Scientist: A phenylalanine juts from a helix of our target, an SGNH/GDSL hydrolase family protein from an unclassified Bradyrhizobium, and a 65-residue minibinder is modelled against it.

The target sequence is: MLSFPRYLPWIVATVCLVSFGVTYRELHRVRDRLAEASRRPPFHDHTDVRQFIVRAALAGTKEPIVIFGDSITEMARFPEEACGHVVVNAGVGGTTISHFDNLAPGLLGRVKPYAIVVALGANDLGSSTVSADYSRLLTILKRFSPRVIAVADAPSAAVNSEISRASTEAGIEFVNPDPPPEMRFDGIHLDRAGYQVWTPAIMSAISRLCGQQSAR

The starting binder is: MRLVKEERDGDYTYYYFYDDDGNLWIFEYYYDPEGDDGPYVYLYVYELDKDTFELRQVYYTRSRL

Predicted structure:
């Protein structure tokens, strides 16, 4: 015959309370870690952060003017609007022409730009394939907008000439602001005076594009 | 996250986001174009808790451009 210890109900109750407390505490720890992870952007480097910011700036825009480029574009200060369209600076430092084959579609997603400006070449100074790479990029960009402008940013006449040729063959306007070499503080990147030459040339080309009805 | 403002002040650029919980996030870029071995960009990311108003630095990076 089995008899129940008079302490058995208290032992069971104590085990249940401790087990509940431990489980409750672990649930809160897991929830806290999940909340922290879901708030924290998954950034690995500058390129990731720029892509995040550019996608966010494009989100909810209607027919923006998108300016693709490298660090020269990234550091540039464009007006917020041109001819009734939001202007989005989509410069990503350290990027080459070939990088934008995938980067441009990835940044745009489902956004339909009014116009695309592309200012690349400064990271392609040693490339033997500039014209081919640029022609391929222009083909990709034309899928997103019929209004594309090519802009010189390289300190190399040879690179800019190949971009000009690719642009002409694609029927794309090519703009060469041509800031004097002394306005490139490290031989590549523009100082303040350099941007006072470079940025207005781009905005002027955008204005011409917006106003053209009879030129077609 | 939703971008609500972009602001420039000198060599600084600020991006302001709201997350899905309503907390404000501040991305502070500093562009140092004349660093000794080339241009650098500094990024600081802060979260402002909507309930406590505590500002926490949650991310930092320094990159050569």
């Amino acid at each position: 015959m089995l008899s129940f210890p008079r302490y058995l109900p208290w032992i069971v109750a104590t085990v249940c309370l401790v087990s509940f407390g431990v489980t409750y505490r672990e649930l809160h720890r897991v929830r806290d870690r999940l909340a922290e992870a879901s708030r924290r952007p998954p950034f690995h480097d500058h390129t990731d952060v720029r892509q995040f910011i550019v996608r966010a700036a494009l989100a909810g825009t209607k027919e923006p003017i998108v300016i693709f480029g490298d660090s020269i574009t990234e550091m540039a200060r464009f007006p917020e609007e041109a001819c009734g369209h939001v202007v989005v600076n989509a410069g990503v430092g350290g990027t080459t022409i070939s990088h934008f084959d995938n980067l441009a579609p990835g940044l745009l997603g489902r956004v339909k730009p009014y116009a695309i400006v592309v200012a690349l070449g400064a990271n392609d100074l040693g490339s033997s394939t500039v014209s081919a790479d640029y022609s391929r990029l222009l083909t990709i960009l034309k899928r997103f907008s019929p209004r594309v402008i090519a802009v010189a940013d390289a300190p190399s006449a040879a690179v800019n000439s190949e971009i000009s040729r690719a642009s002409t063959e694609a029927g794309i306007e090519f703009v060469n602001p041509d800031p004097p070499p002394e306005m490139r503080f490290d031989g590549i990147h523009l100082d303040r005076a350099g941007y006072q030459v470079w940025t207005p040339a781009i905005m002027s080309a955008i204005s011409r594009l917006c106003g053209q009805q009879s030129a077609r | 996250m939703r971008l609500v403002k972009e602001e420039r002040d000198g060599d600084y650029t600020y991006y302001y986001f709201y997350d899905d919980d309503g907390n404000l996030w501040i991305f502070e870029y500093y562009y140092d174009p004349e660093g000794d071995d080339g241009p650098y960009v500094y990024l600081y990311v802060y979260e402002l808790d909507k309930d406590t108003f505590e500002l926490r630095q949650v991310y930092y990076t320094r990159s050569r451009l």

How do they meet?

Colleague: That residue is target Phe52. The binder lays a five-stranded sheet across its helix, which also carries His46, Val49 and Ile53, and reaches toward target Met75, Arg77 and Phe185. Every structure and effect here comes from computation, not measurement. Each mutant is compared with the parent, meaning the best design so far.

Scientist: What does Tyr42→Asp do, in the binder's fourth strand?

Colleague: The predicted effect is strongly negative. Tyr42 has no stable contact with the target, yet the mutant cannot be placed with confidence. Contacts don't explain this, though aspartate is a poor strand former and may unsettle the sheet.

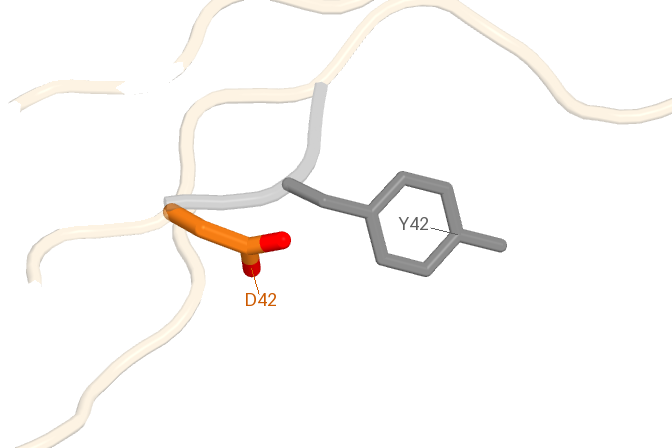
Tyr42→Asp laid onto the parent's pose, with the old side chain gray and the new one orange; target residues, blue in these close-ups, are too distant to appear. In every panel, a dashed line is a polar contact in that particular model; the discussion ignores those that don't recur across predictions.

Scientist: How about Tyr15→Val, Phe27→Pro and Glu47→Trp, in strands two, three and four?

Colleague: Together they are expected to hurt badly. Tyr15 hydrogen-bonds to target Arg50 and rests on Ile53, while Glu47 forms a salt bridge with target Arg39; neither replacement holds a contact. Phe27 covers target Phe43, Val49, Phe52 and Ile53, of which proline keeps only Ile53. The binder also shifts, and no single edit can take the blame.

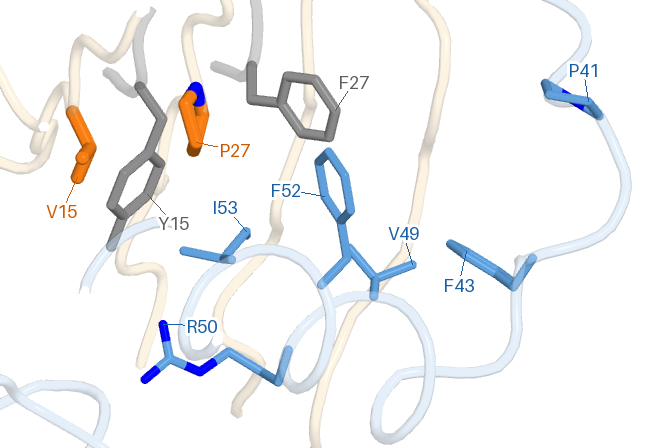
Phe27→Pro and Tyr15→Val, with target Phe43, Val49, Arg50, Phe52 and Ile53.

Scientist: And Arg8→Tyr, Asp19→Lys and Val41→Tyr, in strands one, two and four?

Colleague: That set is predicted to be neutral, so the parent stays. Tyr8 still lies against target Arg77, shedding a like-charge pairing but also a hydrogen bond to the backbone of target Ala76. Lys19 loses a faint contact with target Arg39, and Tyr41 reaches target Glu74 as well as His46. Gains and losses may cancel as the pose moves.

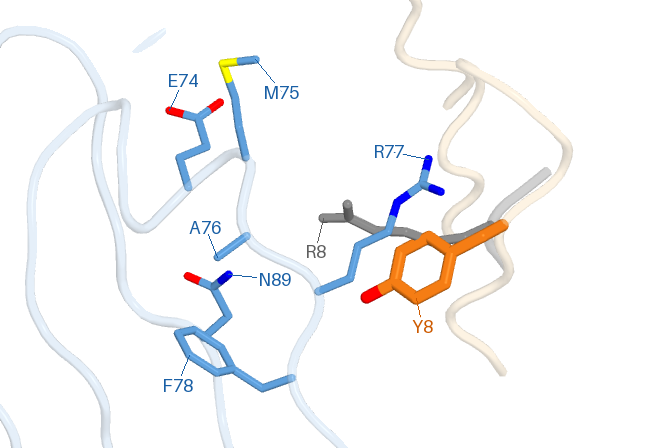
Arg8→Tyr, with target Glu74, Met75, Ala76, Arg77 and Phe78.

Scientist: What about Met1→Phe, at the binder's N-terminus?

Colleague: It is predicted to be deleterious. The ring keeps methionine's contact with target Phe52 and adds target Pro41, but binder Phe27 loses target Ile53. Perhaps a rigid group at the edge disturbs the more central packing.

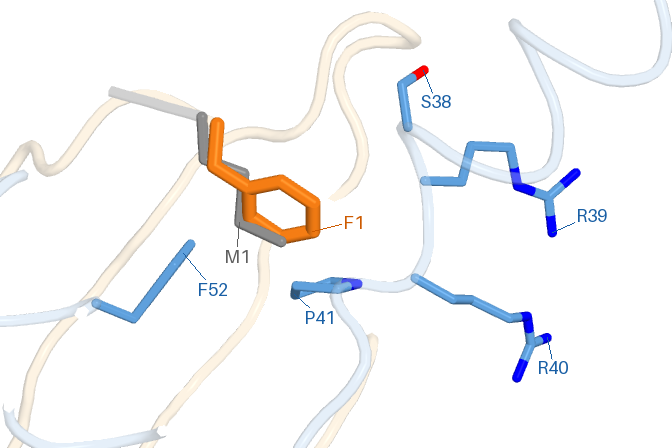
Met1→Phe, with target Arg39, Arg40, Pro41 and Phe52.

Scientist: Suppose we combine Phe27→Tyr with Ser63→Asn in strand five and Leu65→Phe at the C-terminus?

Colleague: The predicted effect is negative. Tyr27 holds target Val49, Phe52 and Ile53 but lets go of Phe43. Asn63 meets target His46 as serine does, and Phe65 adds target Glu74 and His189 to leucine's partners, Ser71 and Met75. A hydroxyl may suit the greasy patch under position 27 poorly, but that edit isn't isolated.

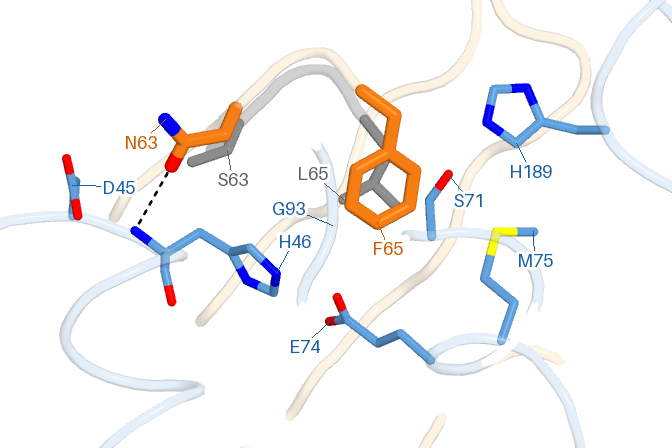
Leu65→Phe and Ser63→Asn, with target His46, Ser71, Glu74, Met75 and His189.

Scientist: What happens with Phe27→Met, Tyr29→Phe and Tyr31→Lys, all in strand three?

Colleague: They are predicted to be highly deleterious, and no reliable pose emerges. In the parent these form an aromatic row: Phe27 on its hydrophobic patch, Tyr29 on target His46, Val49 and Ile53, and Tyr31 on target Met75 and Glu74, with a hydrogen bond to the latter. Losing two rings and both hydroxyls probably removes too much of the fitted surface.

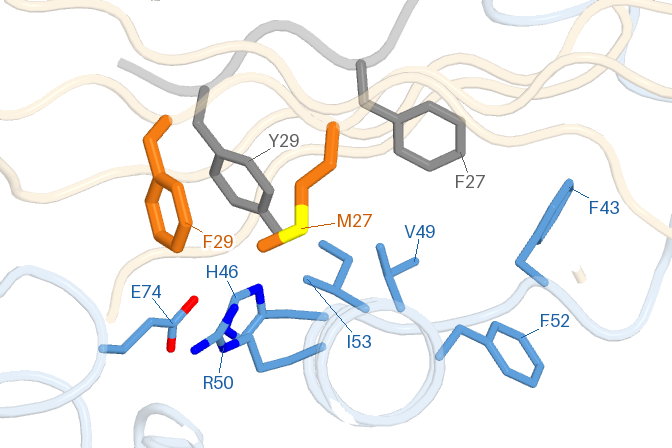
Phe27→Met and Tyr29→Phe, with target Phe43, His46, Val49, Phe52 and Ile53.

Scientist: And Leu3→Ala, Tyr15→Ala and Phe17→His, across the first two strands?

Colleague: These are expected to hurt greatly, again leaving the binder's position uncertain. In the parent, Leu3 touches target Ala56 and Ala57, Tyr15 meets target Arg50 and Ile53, and Phe17 covers target Phe52 and Ala56. I infer that this alanine-rich stretch of helix needs the binder to supply hydrophobic bulk, though the edits can't be separated.

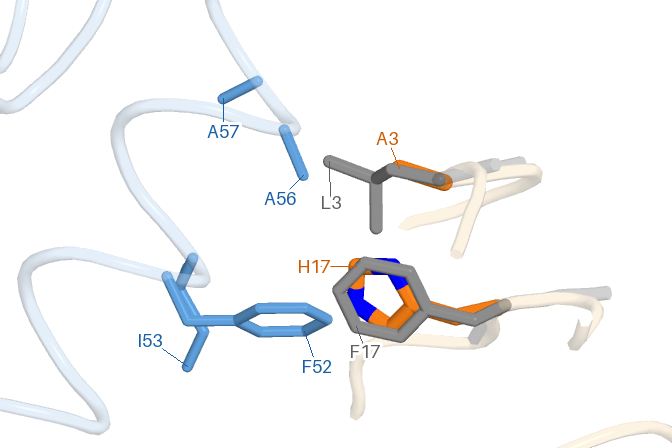
Phe17→His and Leu3→Ala laid onto the parent's pose, with target Phe52, Ile53, Ala56 and Ala57.

Scientist: What does Phe27→Pro do by itself?

Colleague: Its predicted effect is negative. The ring's contacts with target Phe43, Val49, Phe52 and Ile53 all vanish. New ones appear, including binder Val45 on target Phe43 and binder Thr61 on target His46, but apparently don't compensate. Proline may also distort the strand. The earlier triple mutant containing it fares worse, suggesting that its other edits add damage.

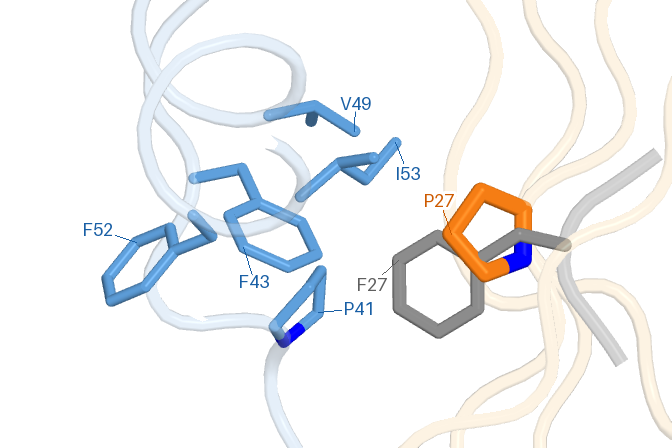
Phe27→Pro, with target Pro41, Phe43, Val49, Phe52 and Ile53.

Scientist: How does Asn23→Leu fare, early in strand three?

Colleague: It is predicted to be severely deleterious. Asn23 only grazes target Arg39, yet the mutant has no trustworthy pose, so contacts offer little explanation. Asparagine can adopt backbone shapes that leucine disfavors, which might matter coming out of a turn.

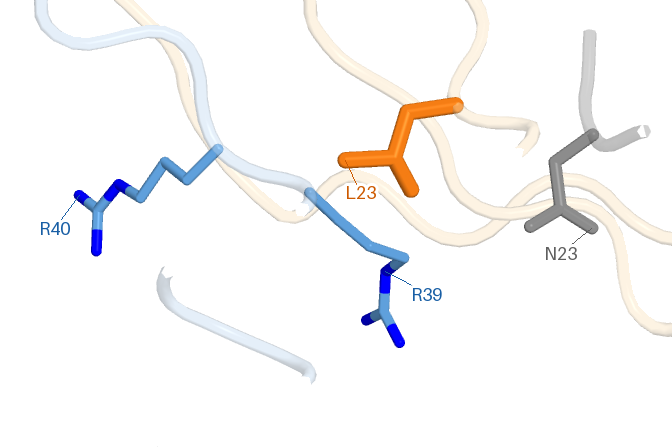
Asn23→Leu laid onto the parent's pose, with target Arg39 and Arg40.

Scientist: What about Pro33→His, in the loop after that strand?

Colleague: It is expected to help, and this mutant becomes the parent. Proline leans on target Phe185, whereas histidine settles against target Met75 and Tyr195. Binder Arg8 and Tyr12 also gain hydrogen bonds, to target Phe78 and Arg77 respectively. A flat ring plausibly suits the sulfur and aromatic neighbors, and removing proline may let the loop adjust.

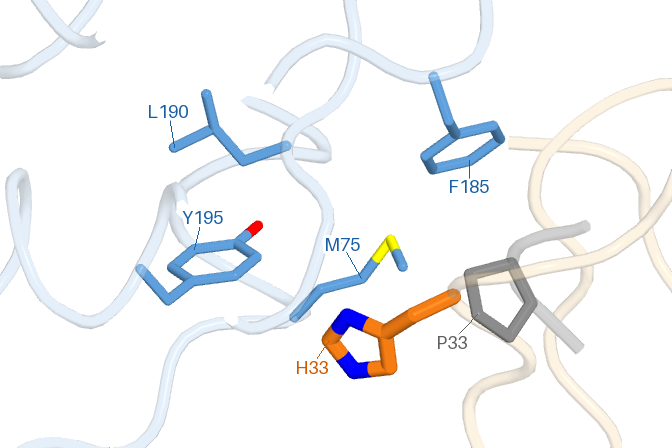
Pro33→His, with target Met75, Phe185, Leu190 and Tyr195.

Scientist: On that parent, what does Arg8→His do?

Colleague: The prediction is neutral, and the edit isn't kept. Histidine stays against target Arg77, easing the meeting of positive charges but giving up the hydrogen bond to target Phe78's backbone. Binder Tyr15 regains its bond to target Arg50, while binder Trp25 loses target Pro41. It looks like an even trade.

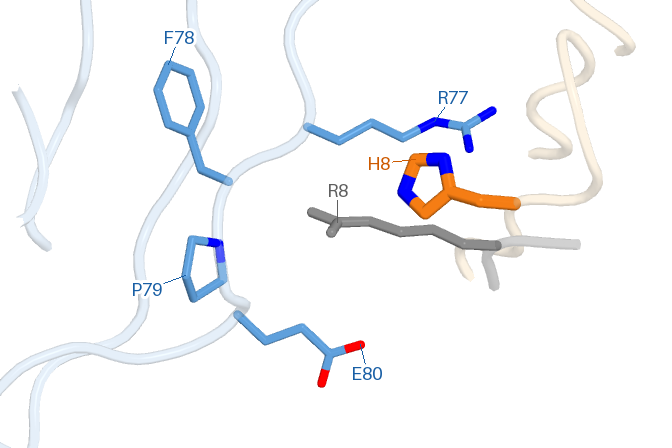
Arg8→His, with target Arg77, Phe78, Pro79 and Glu80.

Scientist: And Phe27→Met with Gly38→Ala in a loop and Tyr59→Ile in strand five?

Colleague: That combination is expected to hurt. Met27 retains target Phe43, Phe52 and Ile53 but misses Val49. Ala38 brushes target Phe185 and no longer Asp186, and Ile59 keeps tyrosine's contact with target Phe43. Binder Tyr12 loses its backbone bond to target Arg77. Flexible methionine may cover the patch less well than a ring, although the other edits could contribute.

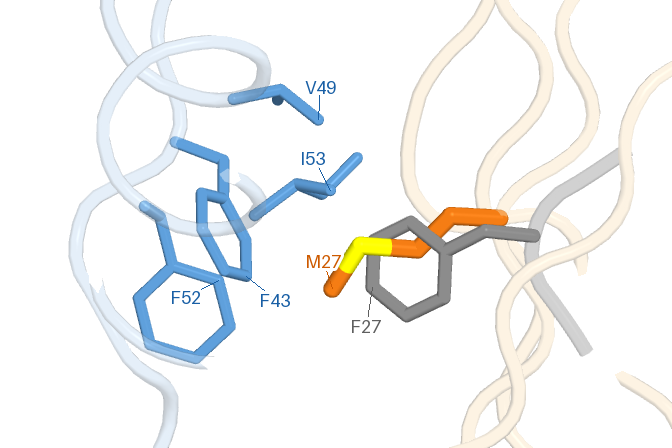
Phe27→Met, with target Phe43, Val49, Phe52 and Ile53.

Scientist: What of Asp32→Asn, at the end of strand three?

Colleague: Essentially no change is predicted, so the parent stands. Aspartate has no lasting target contact and asparagine just skims target Met75, so this charge seems to matter little.

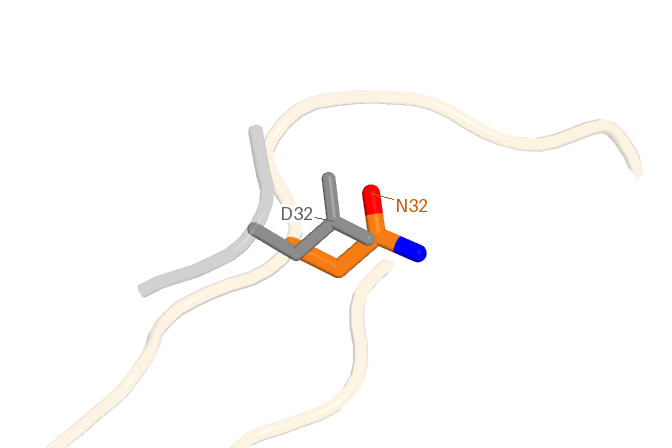
Asp32→Asn, with no target residue near enough to draw.

Scientist: How about Arg8→His together with Pro39→Ala, in the loop before strand four, and Thr61→Val in strand five?

Colleague: The predicted effect is positive, and all three pass into the new parent. His8 behaves as before, and Ala39 keeps proline's contacts with target Met75, Phe185 and His189. Val61 rests on target His46, where the parent's threonine makes no steady contact, so trading a hydroxyl for a methyl may improve the fit. Since Arg8→His alone is neutral, the gain probably involves one or both of the others.

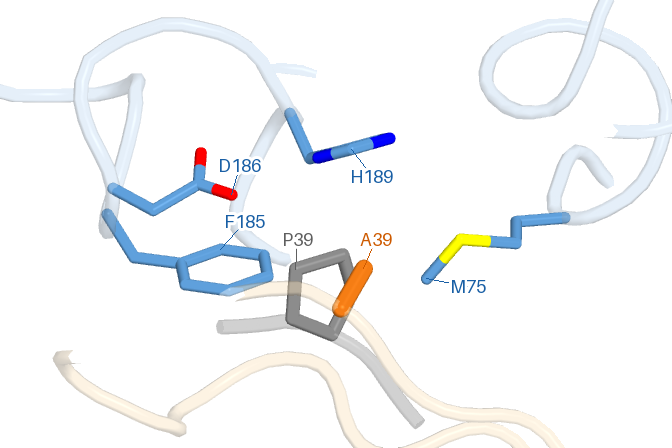
Pro39→Ala, with target Met75, Phe185, Asp186 and His189.

Scientist: What do the loop edits His33→Tyr and Gly35→Glu do alongside Tyr59→Phe?

Colleague: They are predicted to be neutral and aren't carried forward. Tyr33 keeps target Met75 and Tyr195, adds Phe185 and hydrogen-bonds to Met75's backbone, but binder Ala39 loses target Phe185. Glu35, like glycine, hardly engages the target. Phe59 adds target His44 and Asp45 to Phe43 and Val49. Touching more residues needn't improve a design.

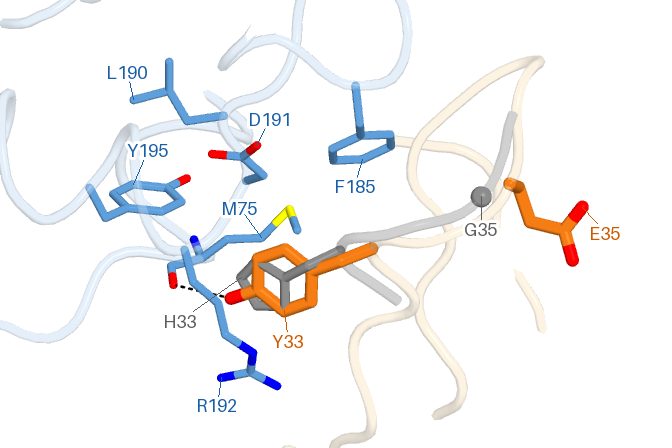
His33→Tyr and Gly35→Glu, with target Met75, Phe185, Arg192 and Tyr195.

Scientist: And Tyr59→Phe alone?

Colleague: It is expected neither to help nor to hurt, so tyrosine stays. The ring remains on target Phe43 and Val49 and picks up Asp45, while binder Glu34 gains a salt bridge to target Arg192 and binder Arg56 nears the like-charged target Arg40. The hydroxyl appears dispensable.

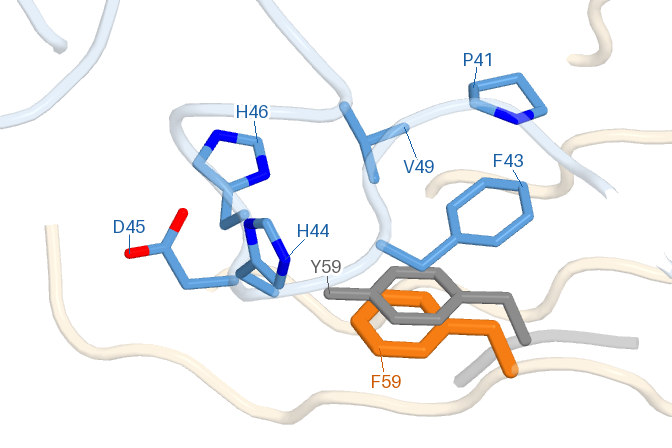
Tyr59→Phe, with target Phe43, His44, Asp45 and Val49.

Scientist: What does Leu43→Thr do, in strand four?

Colleague: A large negative effect is predicted. Threonine still touches target Val49, as leucine does, and even adds a hydrogen bond to target His46, so the contacts don't account for the drop. My inference is that a smaller, polar side chain fills this spot poorly, and the bond doesn't repay burying a hydroxyl.

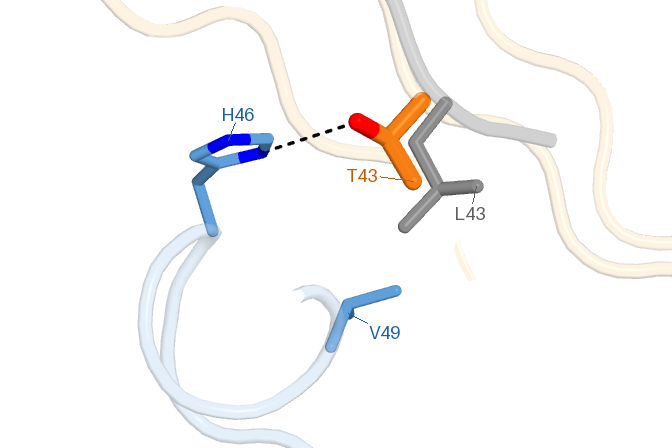
Leu43→Thr, with target His46 and Val49.

Scientist: Which design comes out best overall?

Colleague: The one carrying Pro33→His, Arg8→His, Pro39→Ala and Thr61→Val. It is predicted to be far better than the start, and its interface is modelled with confidence.

Its sequence is: MRLVKEEHDGDYTYYYFYDDDGNLWIFEYYYDHEGDDGAYVYLYVYELDKDTFELRQVYYVRSRL

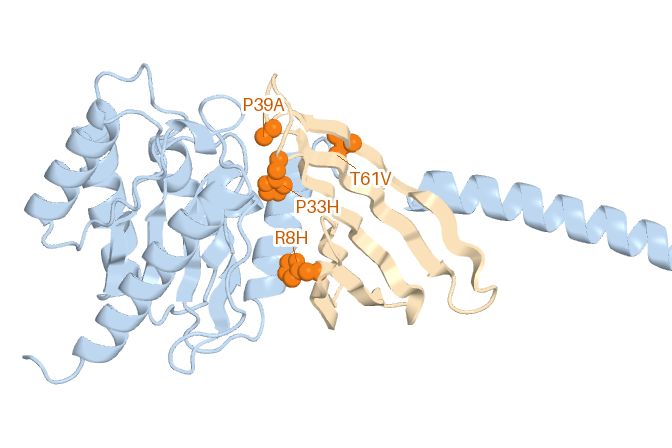
The whole final complex, with the target pale blue, the binder pale orange and the side chains that differ from the start as orange spheres.

Scientist: So what does this target want from a binder?

Colleague: The predictions favor a hydrophobic, aromatic sheet face over the target helix. At its center is binder Phe27, on target Phe43, Val49, Phe52 and Ile53; every mutant replacing it does worse. Leucine is favored over threonine at binder position 43, against target Val49. Binder Leu3, Tyr15, Phe17, Tyr29 and Tyr31 extend the face, with hydrogen bonds to target Arg50 and Glu74, though the evidence for them comes from combined edits.

Around that center, the predictions favor histidine, or perhaps tyrosine, at binder position 33, against target Met75 and Tyr195. Binder Ala39 and Val61, the latter on target His46, are favored as a group with His8. Position 8 tolerates arginine or histidine, and position 59 tyrosine or phenylalanine.

They disfavor proline at binder position 27, phenylalanine at position 1, and stripping several large side chains from the face. They also warn against Tyr42→Asp and Asn23→Leu: binder residues that scarcely meet the target may still hold the sheet in shape.